# Shaping a minibinder for a nuclear transport factor 2 family protein

A surface that mixes apolar side chains, glycine-rich loops and acidic groups poses a chemical problem: a partner must displace water without leaving polar atoms unsatisfied. The site considered here is such a surface, on a nuclear transport factor 2 family protein from a Chloroflexota bacterium. All structures are computed, and the effects on binding are estimates that no experiment has checked.

Target sequence: MPLPVEDHLAILNLAYRYAQAFDFIQPDDYADCFTPDGVFDARPVGLFEGHDALRAFSAGAGTIGGDTGSRHWMGNPVIEGDGDEASMTTMLMMVNTGAASSTGVTGVYRDKLVKVDGEWKIKHRHLTFEEPPEGYEE

The binder has 90 residues, with three strands and two helices.

Starting sequence: GKLDAAVYIFGMDAPKKVRKKVAKKLNKHAKKVAKKPGVTPKDVAKSVAKLAQKFVDELGTSMELAVSVTLKDTGVQFPYLINFAPKADN

A model of the two together, with the target as the first chain:
């Protein structure tokens, strides 16, 4: 059976809470978007498993060197599911708040979501970078 | 004990060869700083950010950095996301 409208809306709100919790550096609220064993897989940048790791990721996202920060702009969500399980694909564009035309990370989120005690949570979020990051391999 | 570090560049408005050169230099610097006794993960990220700012200023570009600092003993990671916005002409 397709997801009810209220589940679609709740999942969209979860995505927006995720973005704001991260962007405004709310580590507890960020981790709470995930199940206790939830995973954010953003390799090669990092793999964050469980609330302790997710909280630390959020807490470490502060500005160094006086940058104004960035914002998650997410769009084109496609949500499919049945019962208490869903998947979502979302386009991501990080936008720097200090420069009107500046963008950072771009990519695609692919999520596995579960409804726990009436609330939707992220079980697994995978970020595919639109262009592989420039890095150095030894 | 010691730290390891890796630097990843996103969204840099520059030719690919330039992006690769900057990434190589930032990574070499990050790994060098991470080897120093008594250095913290935040010290590594701050040092990388200082060097990155010089490249941004010289090239007139913007970028987002991910600096991943790892405790070698435990594998615990300290990720730092650092945004560099374009500057107006001097």
């Amino acid at each position: 059976m397709p997801l009810p409208v209220e589940d679609h809306l709740a999942i969209l709100n979860l995505a927006y809470r995720y973005a704001q919790a991260f962007d405004f550096i709310q580590p507890d609220d960020y981790a709470d978007c995930f199940t206790p064993d939830g995973v954010f897989d953003a390799r090669p940048v990092g793999l964050f498993e469980g609330h302790d790791a997710l909280r630390a990721f959020s807490a470490g996202a502060g500005t160094i060197g006086g940058d104004t920060g960035s914002r998650h702009w997410m769009g084109n969500p496609v949500i499919e599911g049945d019962g208490d399980e869903a998947s979502m694909t979302t386009m991501l564009m990080m936008v720097n708040t200090g420069a009107a035309s500046s963008t950072g990370v771009t990519g695609v989120y692919r999520d596995k979501l579960v409804k726990v005690d009436g609330e939707w949570k992220i079980k697994h979020r995978h970020l595919t970078f639109e262009e592989p990051p420039e890095g150095y391999e030894e | 004990g010691k730290l390891d570090a890796a630097v990843y560049i996103f969204g840099m408005d520059a030719p690919k060869k330039v992006r690769k050169k900057v990434a190589k230099k930032l990574n070499k610097h990050a790994k060098k700083v991470a080897k120093k006794p008594g250095v913290t993960p935040k010290d590594v990220a701050k040092s990388v950010a200082k060097l990155a700012q010089k490249f941004v200023d010289e090239l007139g570009t913007s970028m987002e950095l991910a600096v991943s600092v790892t405790l070698k003993d435990t594998g615990v990671q300290f990720p730092y996301l650092i945004n560099f916005a374009p500057k107006a002409d001097n």

Each mutant is built on, and compared with, the best design so far, called the baseline.

## The binder's strands and first helix

F10L+N27Q+F84L ranks lower than the starting design. Leucine replaces aromatic rings in the binder's first and third strands, and an amide side chain in the first helix lengthens. Neither design can be placed reliably on the target, so no contact explains the difference.

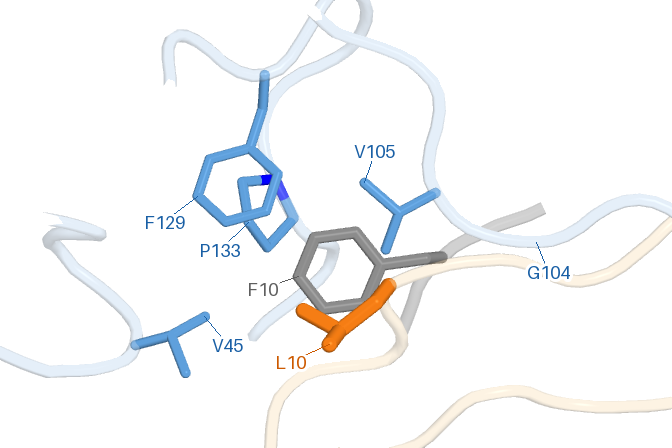
F10L near target Val45, Val105 and Phe129, with the old side chain gray, the new one orange and target residues blue. In every panel, a dashed line is a polar contact in that particular model; only those that persist from model to model count as bonds in the text.

Predicted affinity is also lower for N27D+E64S+P79K. These edits add a negative charge to the first helix, remove one from the second strand and put a flexible, positive side chain in the third. The binding geometry stays uncertain, as does the cause.

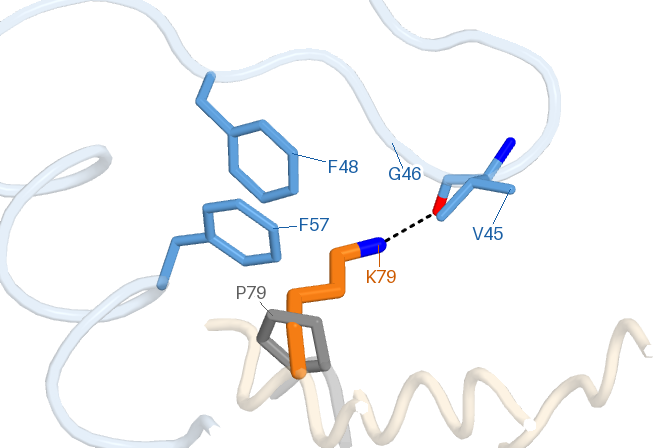
P79K shown with target Val45, Phe48 and Phe57.

R19H+K24L+E64Y ranks about level with the baseline and is not kept. The model does locate this mutant on the target: binder His19, in the first helix, rests against target Glu134, while binder Tyr64, in the second strand, lies against target Gly104 and Val105. Binder Leu24 makes no consistent contact. A defined interface alone thus need not improve the ranking.

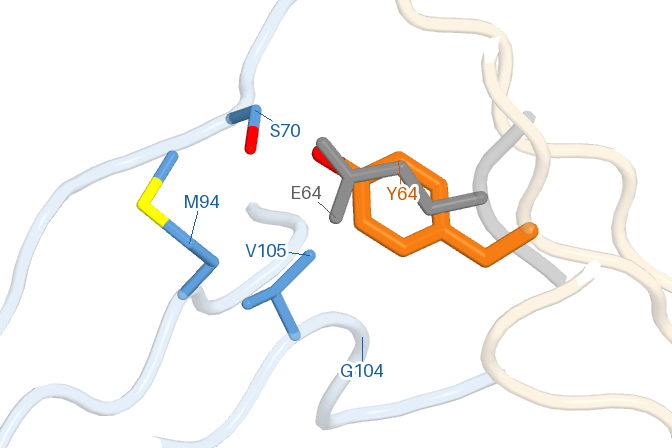
E64Y with target Ser70, Met94, Gly104 and Val105.

V7Y+N27D+Y80F comes out behind in the prediction. The first strand gains a large aromatic group, the first helix gains a carboxylate and the third strand loses a hydroxyl. Without a dependable model of the complex, the setback has no structural explanation.

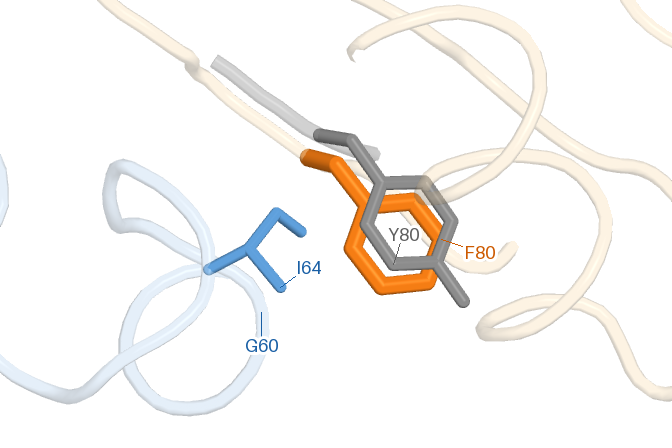
Y80F beside target Gly60 and Ile64.

For S68F+Q77F, the predicted effect is negative. Phenylalanines replace polar residues in the second and third strands, yet the binder's placement remains unresolved. In general, added hydrophobic area helps only where it meets a matching shape.

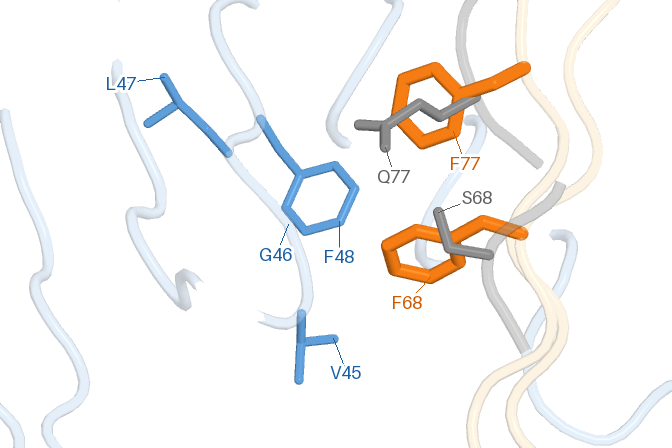
Q77F and S68F with the target stretch from Val45 to Phe48.

G11I+R19Y is less likely to bind, by the model. A branched side chain replaces glycine in the first strand, and the first helix trades a positive charge for an aromatic ring. The complex is again too uncertain to interpret.

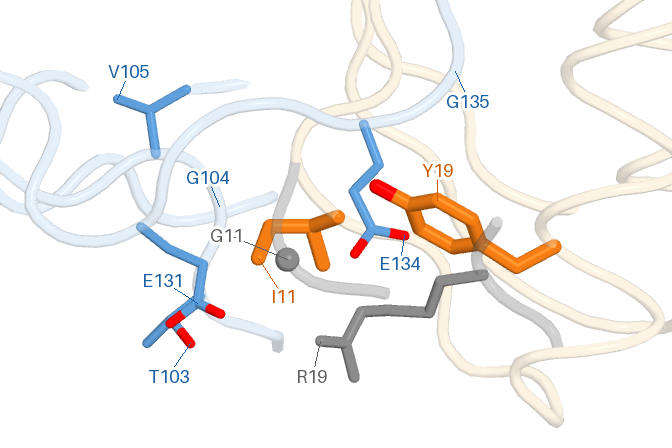
G11I and R19Y with target Val105, Glu131 and Glu134.

F10A+I82W+N83Q leaves the ranking essentially unchanged. It removes bulk from the first strand and adds bulk to the third without settling how the binder docks. The starting design remains the baseline.

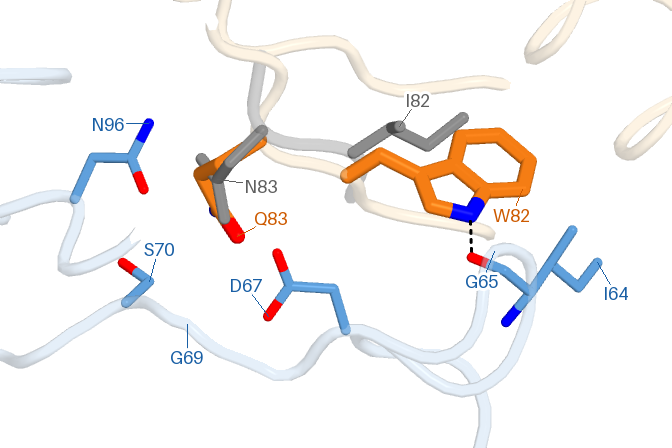
N83Q and I82W with target Ile64, Asp67 and Asn96.

## The target's acidic loops

I9V+Q53R ranks higher and becomes the baseline. The binder now takes a defined position. In its second helix, Arg53 forms a salt bridge with target Asp67, and in its first strand, Val9 makes a backbone-to-backbone hydrogen bond with target Glu134. Arginine supplies a complementary charge that glutamine lacks, whereas a backbone bond does not require valine. Q53R is therefore the more plausible contributor, although the paired edits do not establish this.

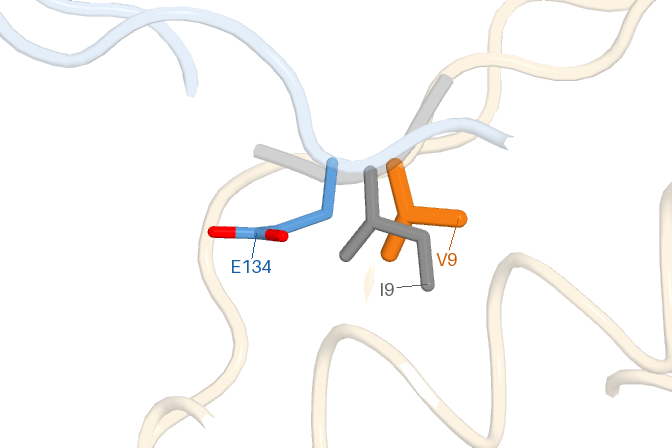
I9V alongside target Glu134.

Against this new baseline, Q77P+F84Y has lower predicted affinity. Both edits lie in the third strand. Binder Gln77 grazes target Gly46 and Leu47, and proline is similarly peripheral, at target Leu47 and Phe48. Binder Phe84 only brushes target Asp67 and Asn96, whereas tyrosine settles against target Gly66. Binder Lys16 also gains a salt bridge to target Glu134. These apparent gains do not account for the outcome.

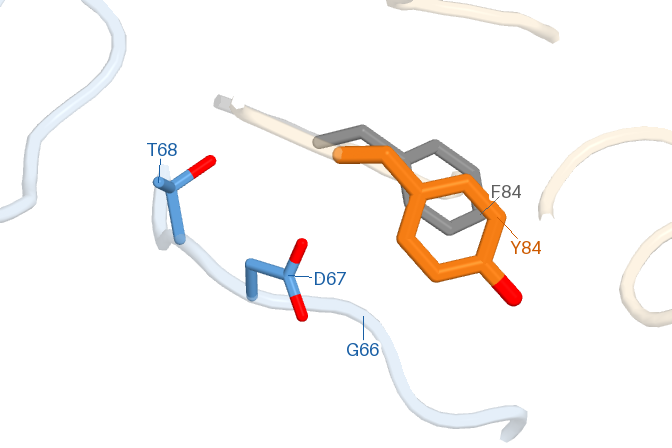
F84Y with target Gly66, Asp67 and Thr68.

R53N+E64S falls behind in the prediction. Binder Asn53, shorter than arginine and neutral, loses the salt bridge to target Asp67. At binder position 64, a hydrogen bond to the backbone of target Val105 gives way to one with target Asn96. Binder Asn83 also loses its backbone bond to target Asp67, and binder Lys42 leaves target Ile64. A looser hold on this loop may explain the result, which a new salt bridge from binder Lys16 to target Glu134 does not offset.

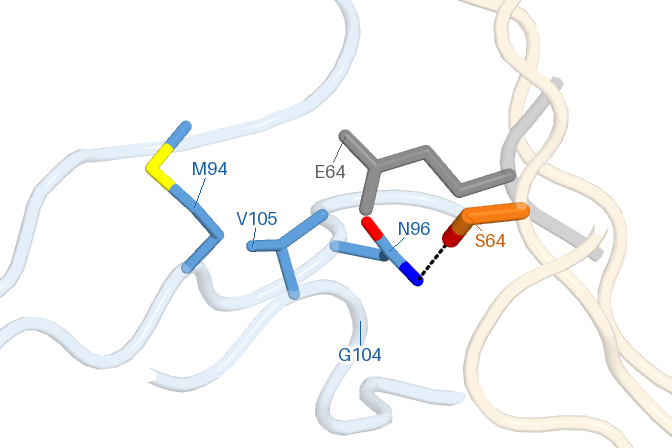
E64S among target Met94, Asn96, Gly104 and Val105.

## The surface around target Val45 and Phe57

The predicted effect of V7M+K24L+A66L is negative. Binder Met7 skims target Glu134 and Gly135 just as valine does, and binder position 24 has no regular partner either way. In the second strand, binder Leu66 retains alanine's contact with target Val45. Elsewhere, binder Tyr8 parts from target Pro44, and binder Leu81 from target Phe57. The larger side chains find no new partners and may disturb the fit around them.

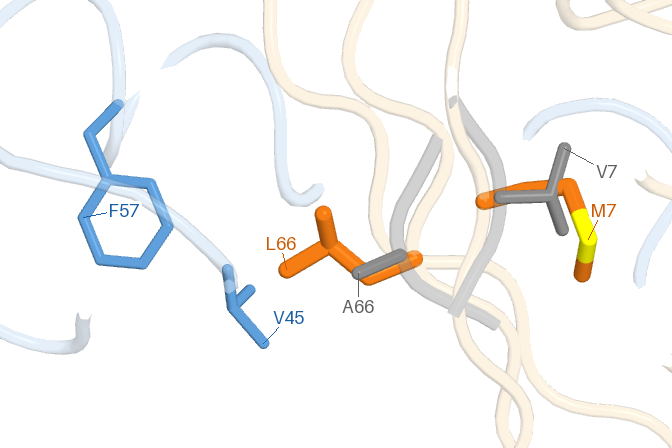
A66L and V7M with target Val45 and Phe57.

Y8L+R19K+L81G ranks far lower. In the baseline, binder Tyr8 hydrogen-bonds to the backbone of target Pro44 and nestles against target Pro44, Val45 and Pro133. Binder Arg19 forms salt bridges with target Glu131 and Glu134, while binder Leu81 meets target Phe22, Phe57 and Ala61. The mutant no longer docks in a reliable way. Leucine lacks tyrosine's ring and hydroxyl, lysine offers different hydrogen-bonding geometry from arginine, and glycine has no side chain to bury. Any of these changes could contribute.

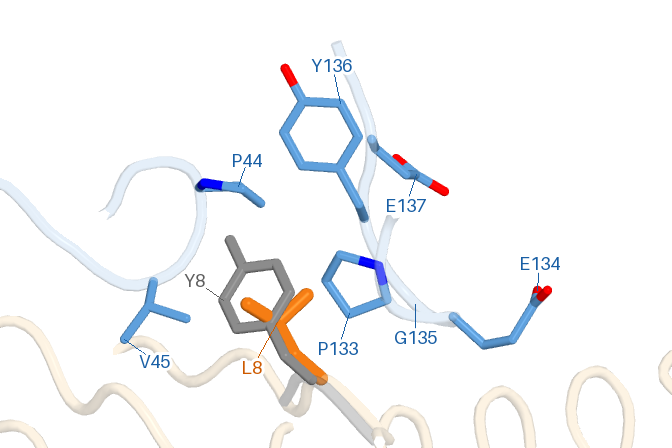
Y8L with target Pro44, Val45 and the segment from Pro133 to Glu137.

By the model, V9G+Y80I+F84L is less likely to bind. Binder Gly9 preserves the backbone bond to target Glu134, binder Ile80 keeps tyrosine's contact with target Ile64, and binder Leu84 stays marginal, now along target Gly65 to Thr68. The contacts explain little. One possibility is that glycine makes the first strand less stable.

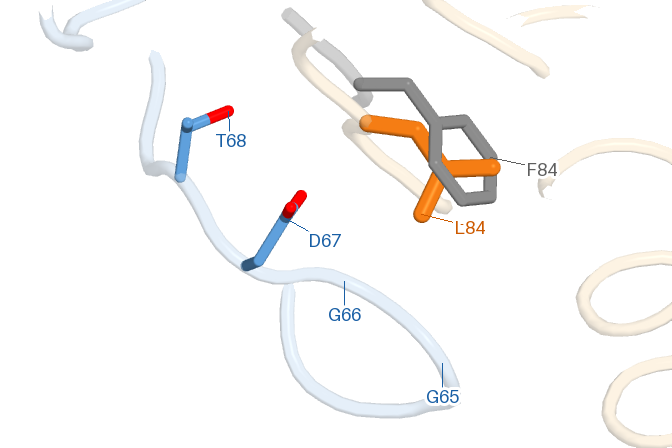
F84L beside the target loop from Gly65 to Thr68.

Q77P+P79A+F84Y comes out ahead in the prediction, and all three edits enter the baseline. Binder Pro77 now sits against target Phe48, binder Ala79 keeps proline's contacts with target Phe48 and Phe57, and binder Tyr84 lightly brushes target Gly65 to Asp67. Binder Ser68 gains a hydrogen bond to the backbone of target Val45, and binder Tyr80 reaches target Gly60. The links from binder Arg19 to target Glu131 and from binder Leu81 to target Ala61 are lost.

This mutant differs from the lower-ranking Q77P+F84Y only by P79A, so alanine makes the difference in this background. Removing the proline ring frees a backbone NH and relaxes a conformational constraint, which may let the third strand fit the aromatic surface more closely.

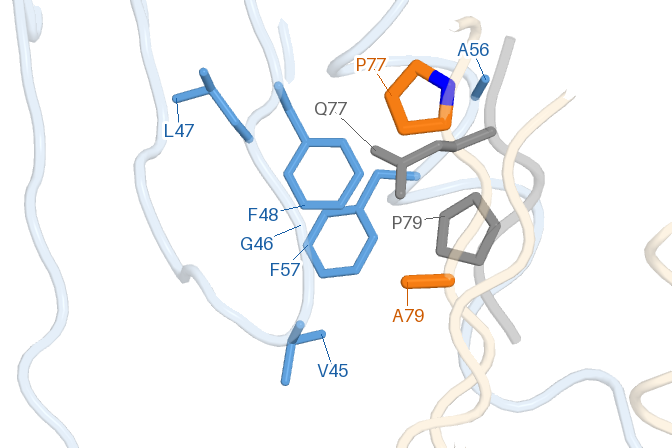
P79A and Q77P with target Val45, Leu47, Phe48 and Phe57.

Predicted affinity is much lower for R53Q+A79P+Y84F, which restores three starting residues. Binder Gln53 loses the salt bridge to target Asp67 and binder Phe84 has no lasting contact, although binder Pro79 still meets target Phe48 and Phe57. Binder Arg19, Lys46 and Glu64 lose interactions with target Glu134, Ile64 and Gly104, respectively. New contacts from binder Lys24 and Lys28 to target Tyr136 do not compensate. The drop is consistent with roles for binder Arg53 and Ala79 but cannot be divided among the edits.

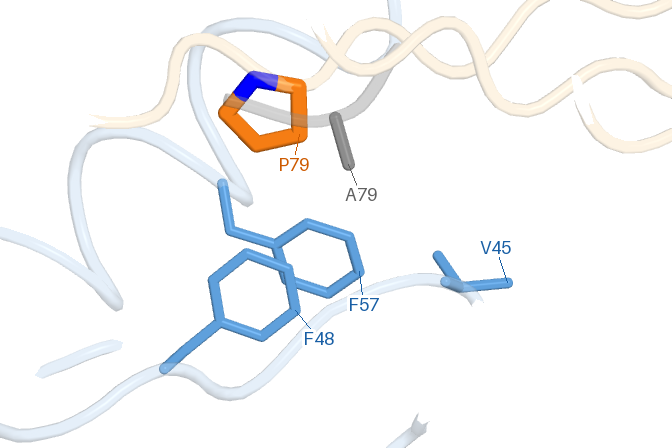
A79P with target Val45, Phe48 and Phe57.

## Where the binder's helices meet the loops

V9I+K42E has a positive predicted effect and is carried forward. Binder Ile9 keeps the backbone bond to target Glu134, so valine is not needed for it. In the second helix, binder Lys42 lies against target Ile64, whereas glutamate lies against target Thr63. Binder Lys20 gains contact with target Glu134, and binder Tyr84 engages target Gly66 more fully.

Meanwhile, binder Arg19 loses its salt bridge to target Glu134, binder Glu64 its hydrogen bond to target Val105, and binder Asn83 its contact with target Asn96. This mixed exchange offers no clear reason for the improvement.

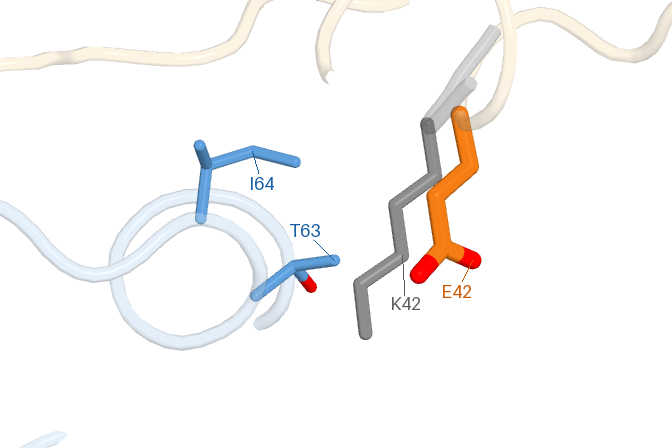
K42E next to target Thr63 and Ile64.

G11A+A23V+M63L ranks higher and replaces the baseline. In the first helix, binder Val23 extends alanine's contact with target Glu134 to target Gly135, where the absence of a side chain allows close approach. Binder Arg19 regains its salt bridge to target Glu134 as binder Lys20 withdraws. Binder positions 11 and 63, in the first and second strands, have no persistent target contact before or after. The gain could reflect a closer fit to the loop, an effect within the binder's fold, or both.

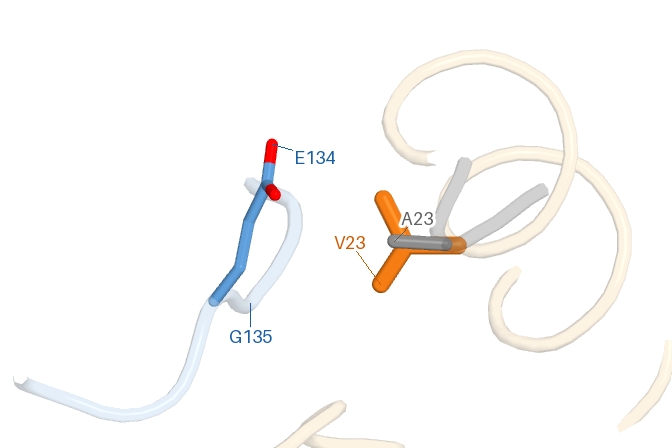
A23V with target Glu134 and Gly135.

## The assembled interface

The best design is G11A+A23V+K42E+Q53R+M63L+Q77P+P79A+F84Y, with binder position 9 back at isoleucine. It ranks far higher than the starting design, and its interface is modeled with confidence.

Final sequence: GKLDAAVYIFAMDAPKKVRKKVVKKLNKHAKKVAKKPGVTPEDVAKSVAKLARKFVDELGTSLELAVSVTLKDTGVPFAYLINYAPKADN

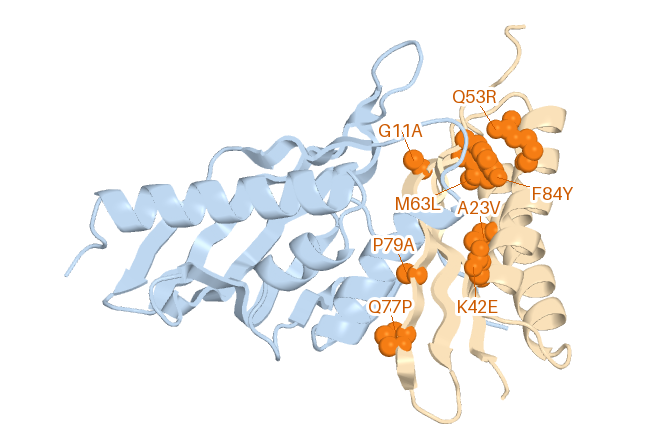
The whole final complex, with the target pale blue, the binder pale orange and side chains that differ from the start as orange spheres.

The predictions favor positive charges facing the target's acidic loops, with binder Arg53 at target Asp67 and binder Arg19 at target Glu134. Both mutants that remove Arg53 rank lower, though each carries other edits, while the Arg19 bridge can lapse in a design that improves. Backbone hydrogen bonds engage the same residues, from binder Asn83 and Ala85 to target Asp67 and from binder Ile9 to target Glu134. Polar binder side chains add further bonds, Ser68 to the backbone of target Val45 and Glu64 to target Asn96.

On the apolar surface, the predictions favor side chains sized to their location. Aromatic binder Tyr8 and Phe10 cover target Val45 and its surroundings, binder Leu81 meets target Phe22 and Phe57, and binder Tyr80 and Ile82 lie against target Ile64. Compact binder residues serve elsewhere: Ala66 at target Val45, Val23 at target Gly135 and, with the most direct support, Ala79 at target Phe48 and Phe57.

The model disfavors proline at binder position 79, although it accepts proline at 77. Evidence from combined edits also argues against a neutral residue at binder position 53, glycine at 9 or 81, loss of the tyrosine at 8, and extra bulk at 7, 66 or 68. The design it prefers pairs complementary charges at the loops with strands that lie closely along the hydrophobic surface.